Side-chain replacements in a minibinder for a Streptomyces polyketide cyclase/dehydrase

The target was a polyketide cyclase/dehydrase from Streptomyces.

Target sequence: MTTTTVVVERRVAASPGRVWEAITDLPDLPRVLSGVQRVEVLTEGVFGVGTRWRETRRMLGREATEEMTVTECEPPDRYVTSAASHGMRYVSELSLRADGPSGSVLRMAFSARPAHGRTPGPLARLLARLGARAVSRALAKDLDDIARAVESRY

Starting binder sequence: EEDIEDFVGFEILKHGAFDSVDELEEFIYELAKSLVKSESSRKALTKHIKKVVKKFAKKNGIDLTFDDD

Folding the sequences together gives this model.
């Protein structure tokens, strides 16, 4: 099994409902997430299963765009997205739980696996760890950005 | 420095599998080529990225050697 899995959590000083509204307001994400340059929502209607968007991030002067699809959605607690690129399948789960009367814990679990299910060799497994480290830091930054945006609205 | 390491990590993850060290080496050069235009800068960046990858491999108990080392 060659799945890369990363989990990060962040306490947020806002209710799960307020955090949920922030993380599902897709057109506002470029303002909230410092790593996101643009979001193009491809579907109409309320955020839910089947919602699709393109998300463009910039790093070292290069832009990369991924198309995200919501595959599971349990408002206001949780959603799962998937994306595919270059023979890899990515799955992200965003979830919320209450932490006291006005706090939340925001959790993101990210996984990446080969679309074809081939078992990578030792080199590929090693390099996947480097990728996982990079993803973990990017996700932690995203969660920090979300917390700041939601907490500063007061 | 952390930006380059993170960028390399993301690009490796997006590429998926590498069948050989030669394939990884070619990938690293193409990555450098996409970031800088002059050949001398491409060679310098390639060497830097190789160093980052080798350092990471060594931390994980693997002694990685590229052909032009």
């Amino acid at each position: 099994m060659t799945t890369t899995t990363v989990v990060v959590e962040r306490r947020v000083a806002a209710s799960p409902g307020r955090v949920w509204e922030a993380i599902t307001d897709l057109p506002d994400l470029p303002r909230v997430l410092s790593g996101v340059q643009r979001v193009e929502v491809l579907t109409e209607g309320v955020f839910g299963v089947g919602t699709r968007w393109r998300e463009t991030r910039r790093m070292l002067g290069r832009e990369a765009t991924e198309e995200m699809t919501v595959t599971e959605c349990e408002p206001p607690d949780r959603y799962v997205t998937s994306a595919a690129s270059h023979g890899m399948r990515y799955v992200s789960e965003l979830s919320l739980r209450a932490d006291g009367p006005s706090g939340s814990v925001l959790r993101m679990a990210f996984s990446a696996r080969p679309a074809h299910g081939r078992t990578p060799g030792p080199l590929a497994r090693l390099l996947a760890r480097l990728g996982a480290r990079a993803v973990s830091r990017a996700l932690a930054k995203d969660l920090d950005d979300i917390a700041r945006a939601v907490e500063s609205r007061y | 420095e952390e930006d380059i390491e993170d960028f390399v990590g993301f690009e490796i993850l997006k590429h998926g599998a590498f069948d050989s060290v030669d394939e990884l080496e070619e990938f690293i050069y193409e990555l450098a080529k996409s970031l800088v235009k002059s050949e001398s800068s491409r060679k310098a960046l390639t060497k830097h990225i190789k160093k980052v990858v080798k350092k990471f491999a060594k931390k994980n108990g693997i002694d990685l050697t590229f052909d032009d080392d």

All structures and binding outcomes described here were computed, not measured.

The first variant, p.Asp6Glu + p.Leu24Asp + p.Leu35Ile, was a far poorer predicted binder than the starting design. Binder Asp6 had formed a salt bridge with target Arg137, while Leu24 had rested on the target's Leu123 and Leu127, and Leu35 on its Arg62. The variant could not be placed reliably. A charge facing two leucines was a plausible cause, though it was not tested alone.

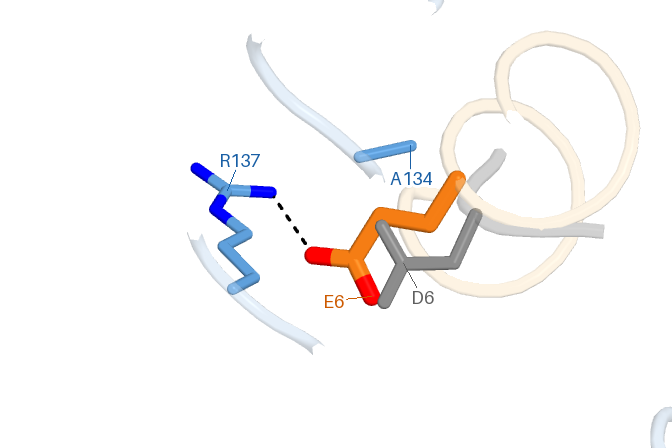
The p.Asp6Glu replacement beside target Ala134 and Arg137, with the old side chain gray, the new one orange and target residues blue. Here and below, any dashes link polar atoms that lie close in one sampled model; the discussion ignores those that don't recur across predictions.

The combination p.Ser34Phe + p.Ala57Tyr + p.Leu64Lys also ranked far lower. Binder Ser34 had hydrogen-bonded to target Arg62, and Ala57 and Leu64 had grazed the target's Leu126 and Leu123. Added bulk or charge may have interfered, but the binding geometry was too uncertain to tell.

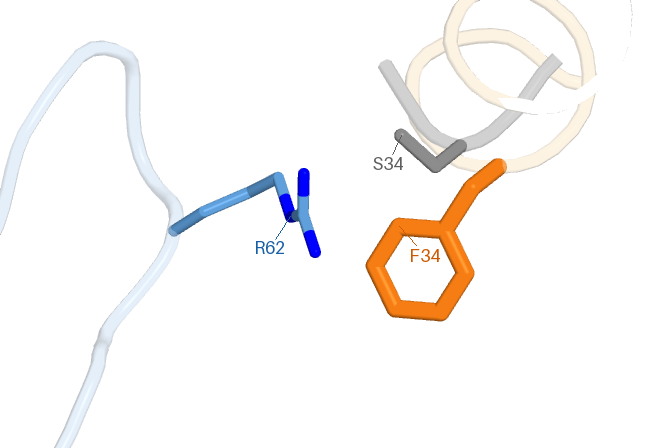
The p.Ser34Phe replacement near target Arg62, laid onto the earlier design's pose.

With p.Gly9Arg + p.Phe10Gln, the design came out far behind in the prediction. Binder Phe10 had packed against the target's Met59, Ala134, Val135 and Ala138, and Gly9 had lain near its Gly131. No dependable complex emerged. Glutamine probably suited this nonpolar patch badly, and arginine may have lacked room.

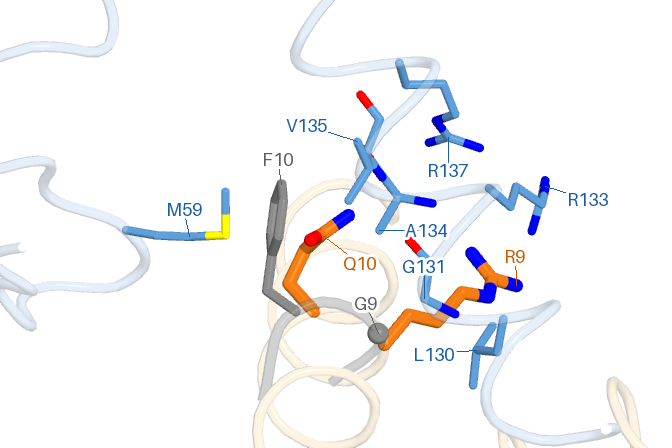
The p.Phe10Gln and p.Gly9Arg replacements near target Met59, Gly131, Ala134 and Val135, laid onto the earlier design's pose.

The variant p.Leu13Met + p.Phe56Leu + p.Leu64Trp ranked far worse. Binder Leu13 had contacted the target's Phe110 and Ala112, Phe56 its Leu126, Arg129 and Leu130, and Leu64 only the edge of its Leu123. The pose became uncertain although all three positions stayed hydrophobic, suggesting that shape mattered too.

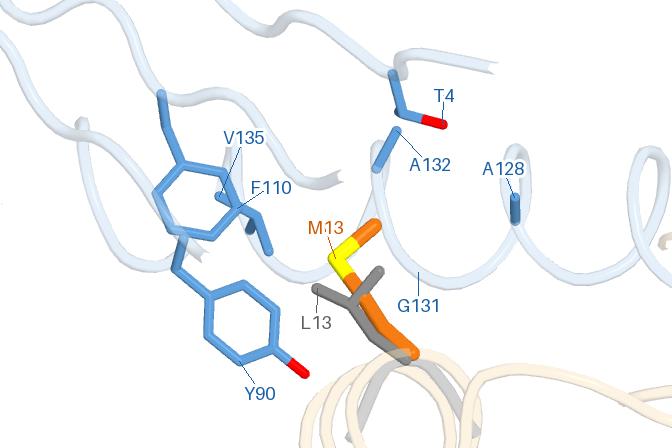
The p.Leu13Met replacement among target Thr4, Tyr90, Phe110 and Val135.

The pair p.Glu5Met + p.Leu31Tyr was predicted to diminish binding. Methionine could not reproduce the salt bridge from binder Glu5 to target Arg133, and tyrosine enlarged a residue that had only brushed target Arg62. Without a trustworthy pose, neither effect could be singled out.

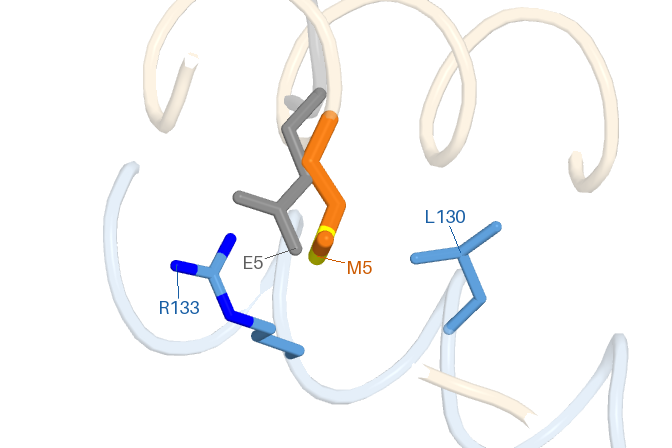
The p.Glu5Met replacement beside target Leu130 and Arg133.

Next, p.Glu11Asp + p.Val21Ile ranked lower. Binder Glu11 and Val21 had made only marginal contact with the target's Arg62 and Leu123, respectively. Those contacts did not explain why such conservative replacements left the pose in doubt.

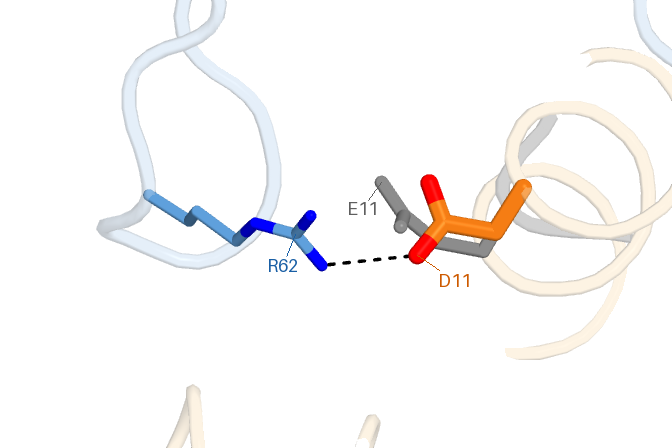
The p.Glu11Asp replacement near target Arg62.

A design carrying p.Asp3Met + p.Phe56Tyr was a poorer predicted binder, with no reliable placement. Binder Asp3 had scarcely reached the target's Met59 and Leu60. Tyrosine at 56 added a hydroxyl to a ring lying against target Leu126 and Leu130, perhaps an unwelcome polar group there.

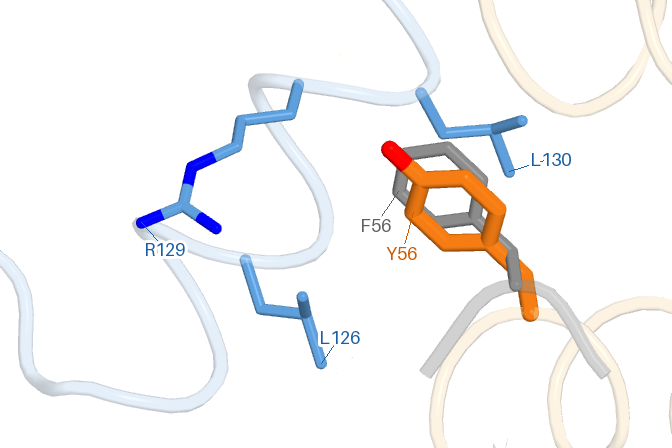
The p.Phe56Tyr replacement beside target Leu126, Arg129 and Leu130.

The variant p.His15Tyr + p.Phe18Pro came out far ahead in the prediction and became the best design so far. Binder Tyr15 packed against target His86, which the histidine had hardly reached, and Pro18 kept the contact with target Leu127. Elsewhere, binder Val8 met target Leu130, and the Leu13 backbone gained a hydrogen bond to target Tyr90. Leu13 also reached target Gly131 but left Phe110, and binder Glu2 lost its salt bridge to target Arg137. The larger ring and a proline-stiffened loop may together have reseated the first helix.

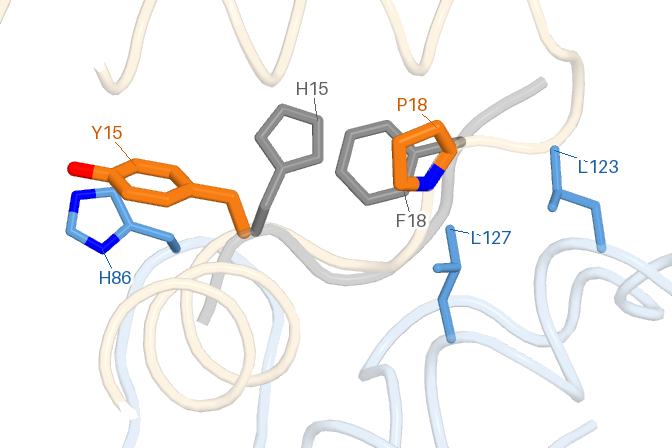
The p.Phe18Pro and p.His15Tyr replacements with target His86, Leu123 and Leu127.

Added to that design, p.Ala57Gln + p.Leu64Tyr ranked far worse and gave no convincing complex. Binder Ala57 and Leu64 had only skimmed the target's Leu126 and Leu123. Larger, more polar side chains might have crowded this edge or disturbed the binder's own fold.

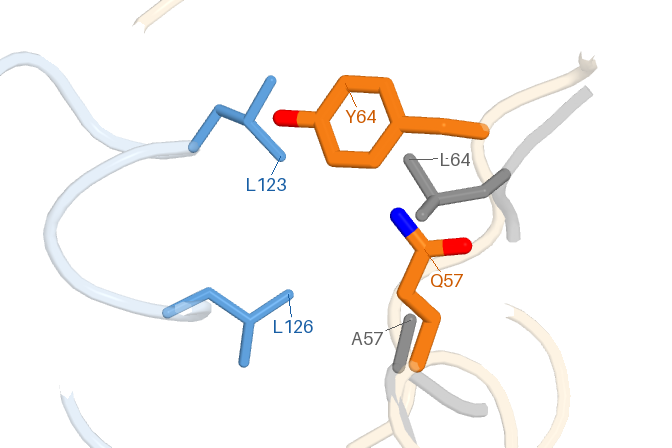
The p.Leu64Tyr and p.Ala57Gln replacements near target Leu123 and Leu126.

The replacements p.Ser34Lys + p.Asn60Glu were predicted to boost binding, and both were carried forward. Binder Glu60 turned the asparagine's hydrogen bond with target Arg129 into a salt bridge while still packing on target Leu126. Lys34, like the serine, lay against target Arg62 and was hydrogen-bonded to it, now through the backbone. Binder Asp19 traded a hydrogen bond to target Gly121 for a salt bridge with Arg118. Better charge pairing was a likely contributor.

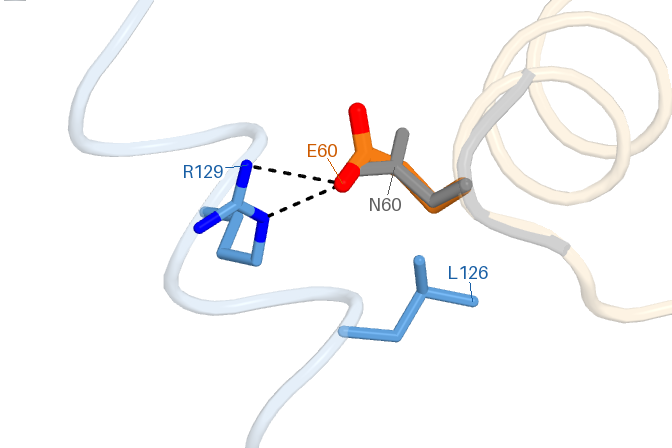
The p.Asn60Glu replacement beside target Leu126 and Arg129.

Building on this, p.Asp3Ser + p.Leu13Ile + p.Ser20Thr ranked higher and became the best design so far. Binder Ile13 kept the leucine's backbone hydrogen bond and its contacts with the target's Thr4, Gly131 and Val135, and added packing against Tyr90, Phe110 and Ala112. Binder Ile12 reached target Leu130, while Ser3 and Thr20 stayed peripheral. Isoleucine's branching seemed to fill the pocket better, although its effect was not isolated.

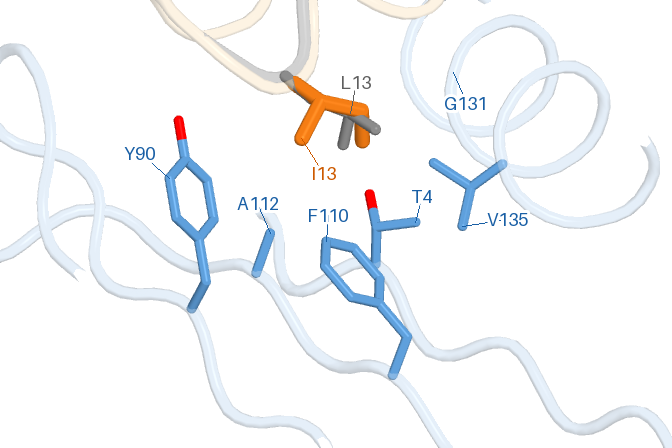
The p.Leu13Ile replacement among target Thr4, Tyr90, Phe110, Ala112, Gly131 and Val135.

The variant p.Phe10Met + p.Lys37Pro ranked about the same and was not kept. Binder Met10 retained the phenylalanine's contacts with the target's Met59, Ala134 and Val135, losing Ala138, while position 37 had no stable target contact in either form. A long, flexible hydrophobic chain apparently stood in adequately for the ring.

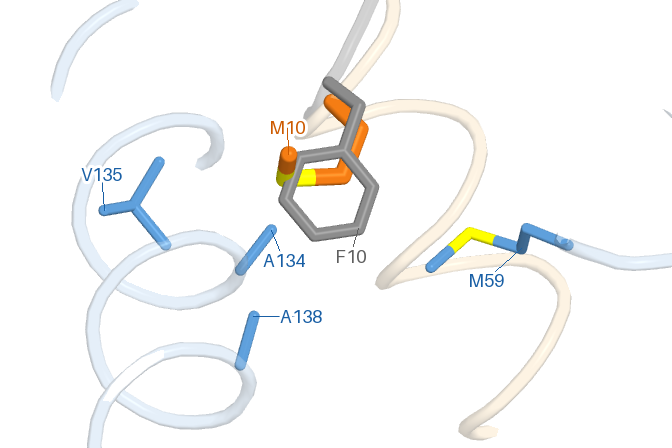
The p.Phe10Met replacement with target Met59, Ala134, Val135 and Ala138.

Predicted binding was essentially unchanged by p.Glu2Gln + p.Asp6Asn + p.Asp19Gln, which was also set aside. Binder Asn6 offered target Arg137 a hydrogen bond in place of a salt bridge, and Gln2 packed against the same arginine. Gln19, where aspartate had by then made only glancing contacts, touched target Arg118 and hydrogen-bonded to the Gly121 backbone. These additions may have offset the lost charge pair.

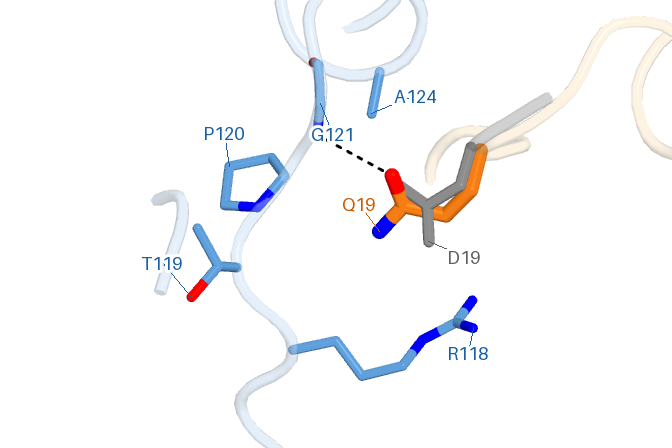
The p.Asp19Gln replacement near target Arg118, Pro120 and Gly121.

The related p.Glu2Gln + p.Asp6Asn + p.Leu35Tyr came out behind the best design so far in the prediction. Binder Gln2 and Asn6 engaged target Arg137 as in the preceding variant, but Asn6 no longer touched target Met59. Tyr35 kept the leucine's packing on the target's Leu60 and Arg62 and added a hydrogen bond to the Leu60 backbone. Either tyrosine's bulk or the absence of Gln19 could have accounted for the difference.

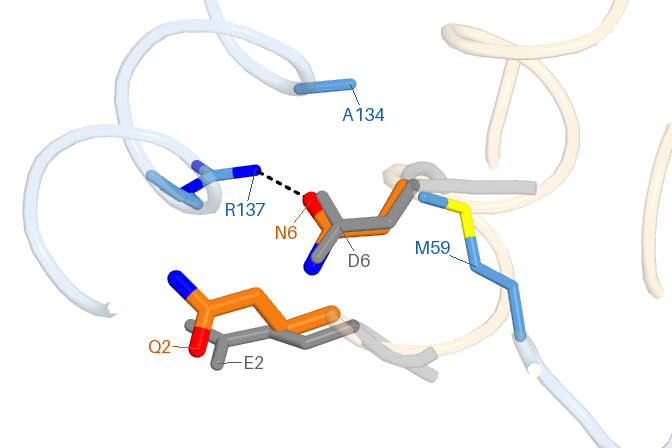
The p.Asp6Asn and p.Glu2Gln replacements near target Met59, Ala134 and Arg137.

With p.Ile13Met + p.Leu24Val, the design ranked worse. Binder Met13 preserved the backbone hydrogen bond to target Tyr90 but lost packing against that residue and Ala112. The shorter Val24 still reached target Leu123, but no longer Leu127. Thinner hydrophobic packing at both sites was the likely cost.

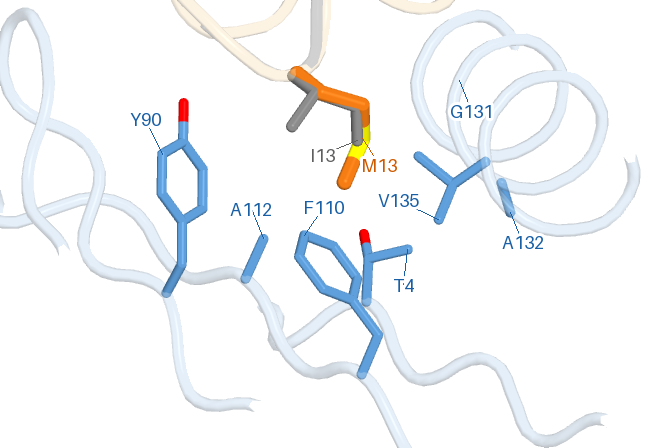
The p.Ile13Met replacement among target Tyr90, Phe110, Ala112 and Val135.

A far poorer predicted binder resulted from p.Glu5Tyr + p.Asp6Tyr + p.Phe10Val. The tyrosines packed on the target helix but gave up the salt bridges from binder Glu5 to target Arg133 and Arg137, and from Asp6 to Arg137. Val10 touched only target Met59, leaving Ala134, Val135 and Ala138. The losses of charge pairing and nonpolar coverage probably compounded each other.

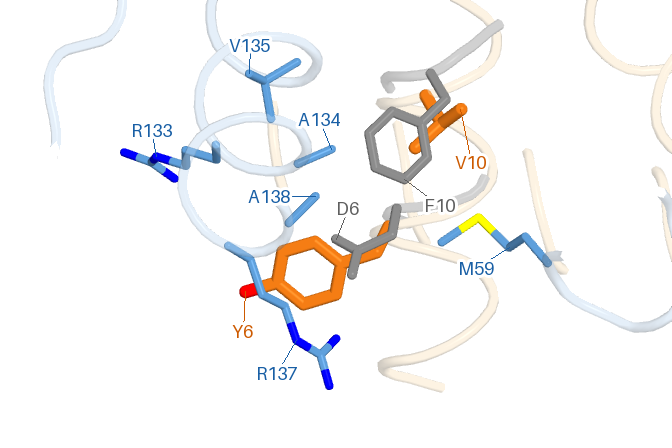
The p.Asp6Tyr and p.Phe10Val replacements with target Met59, Arg133, Ala134, Val135 and Arg137.

The variant p.Leu24Glu + p.Lys34Trp + p.Lys59Asp ranked far lower, and its pose was unresolved. Aspartate removed the like-charge pairing of binder Lys59 with target Arg133, but Trp34 brought bulk to a position beside target Arg62. Glu24, like the earlier aspartate, put an acid where leucine had met the target's Leu123 and Leu127, which may have outweighed any electrostatic relief.

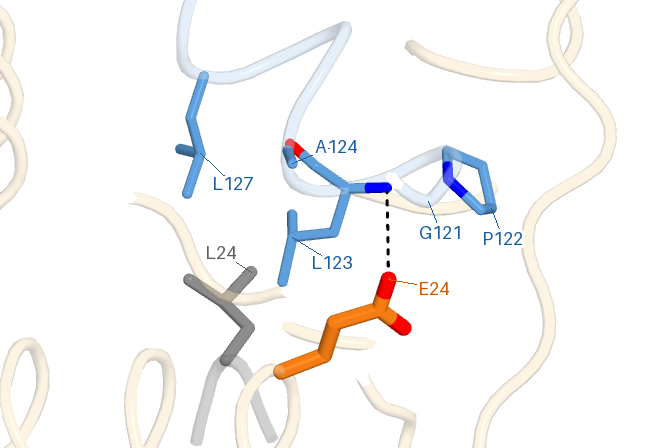
The p.Leu24Glu replacement near target Leu123, Ala124 and Leu127.

The pair p.Glu2Thr + p.Ala57Pro was predicted to diminish binding greatly. Binder Thr2 lost the glutamate's faint contact with target Arg137. Pro57 packed more closely on target Leu126 than alanine had, yet binder Leu24 lost target Leu123. Proline lacks the amide hydrogen needed for helical hydrogen bonding and may have distorted the third helix.

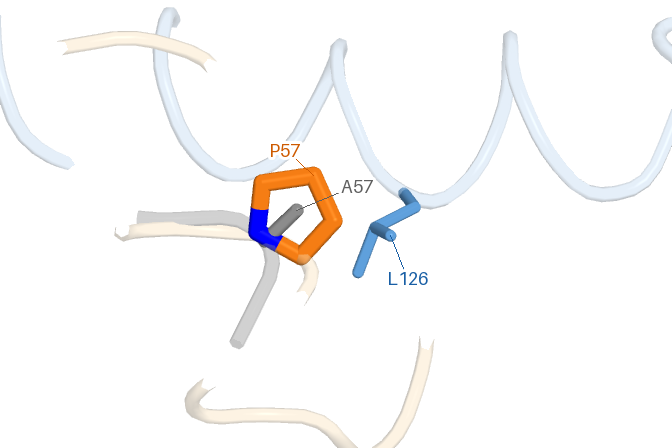
The p.Ala57Pro replacement beside target Leu126.

The variant p.Asp6Asn + p.Phe10Trp ranked lower. Binder Trp10 touched the same target residues as phenylalanine, but Asn6 kept only target Ala134, losing Met59 and the link to Arg137. Asparagine had been tolerated in another combination, so the larger ring may have shifted its neighbor.

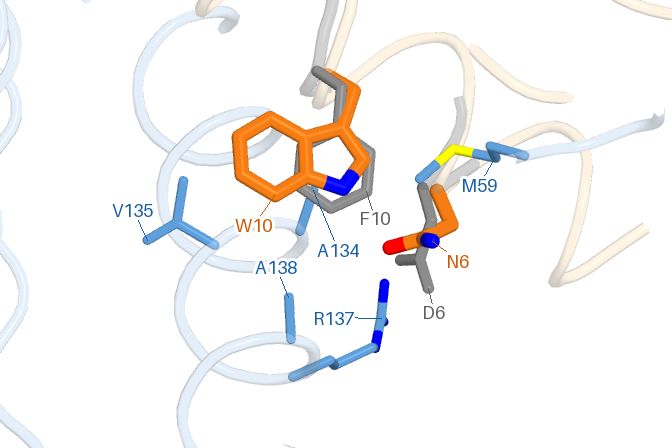
The p.Phe10Trp and p.Asp6Asn replacements with target Met59, Ala134, Val135, Arg137 and Ala138.

The best design overall carried p.Asp3Ser + p.Leu13Ile + p.His15Tyr + p.Phe18Pro + p.Ser20Thr + p.Ser34Lys + p.Asn60Glu. It was a far better predicted binder than the starting design, with a confidently modelled interface.

Final binder sequence: EESIEDFVGFEIIKYGAPDTVDELEEFIYELAKKLVKSESSRKALTKHIKKVVKKFAKKEGIDLTFDDD

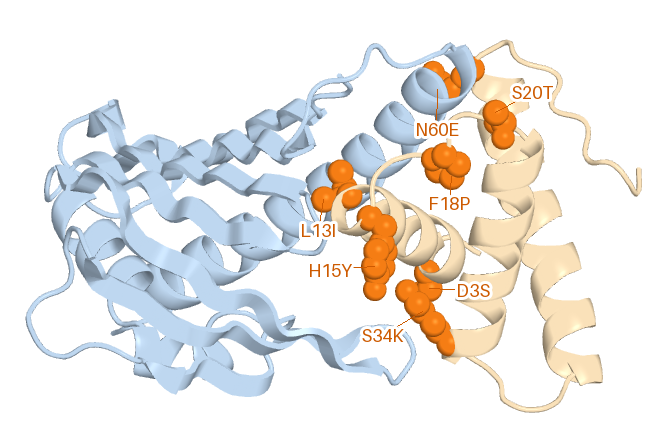
The final complex, with the target pale blue, the binder pale orange and side chains that differ from the start as orange spheres.

The predictions favored closely fitted hydrophobic side chains at the center of the interface: binder Ile13 in the pocket lined by the target's Tyr90, Phe110 and Val135, phenylalanine or methionine at 10 against its Met59 and Ala134, and Leu24 and Phe56 along its leucine-rich helix. Binder Phe7 and Leu35 covered the target's Leu60 and Arg62. Tyr15 against target His86 and Pro18 against target Leu127 were favored as a pair. Around this core, the predictions favored acids at binder positions 5, 6 and 60, facing the target's Arg133, Arg137 and Arg129, although asparagine at 6 was tolerated in one combination.

With the caution that replacements were always tested in groups, the predictions argued against charged or shortened side chains at binder position 24, small, polar or oversized ones at 10, methionine at 13, replacement of Phe56, bulky rings at 34 and 64, and proline within the third helix.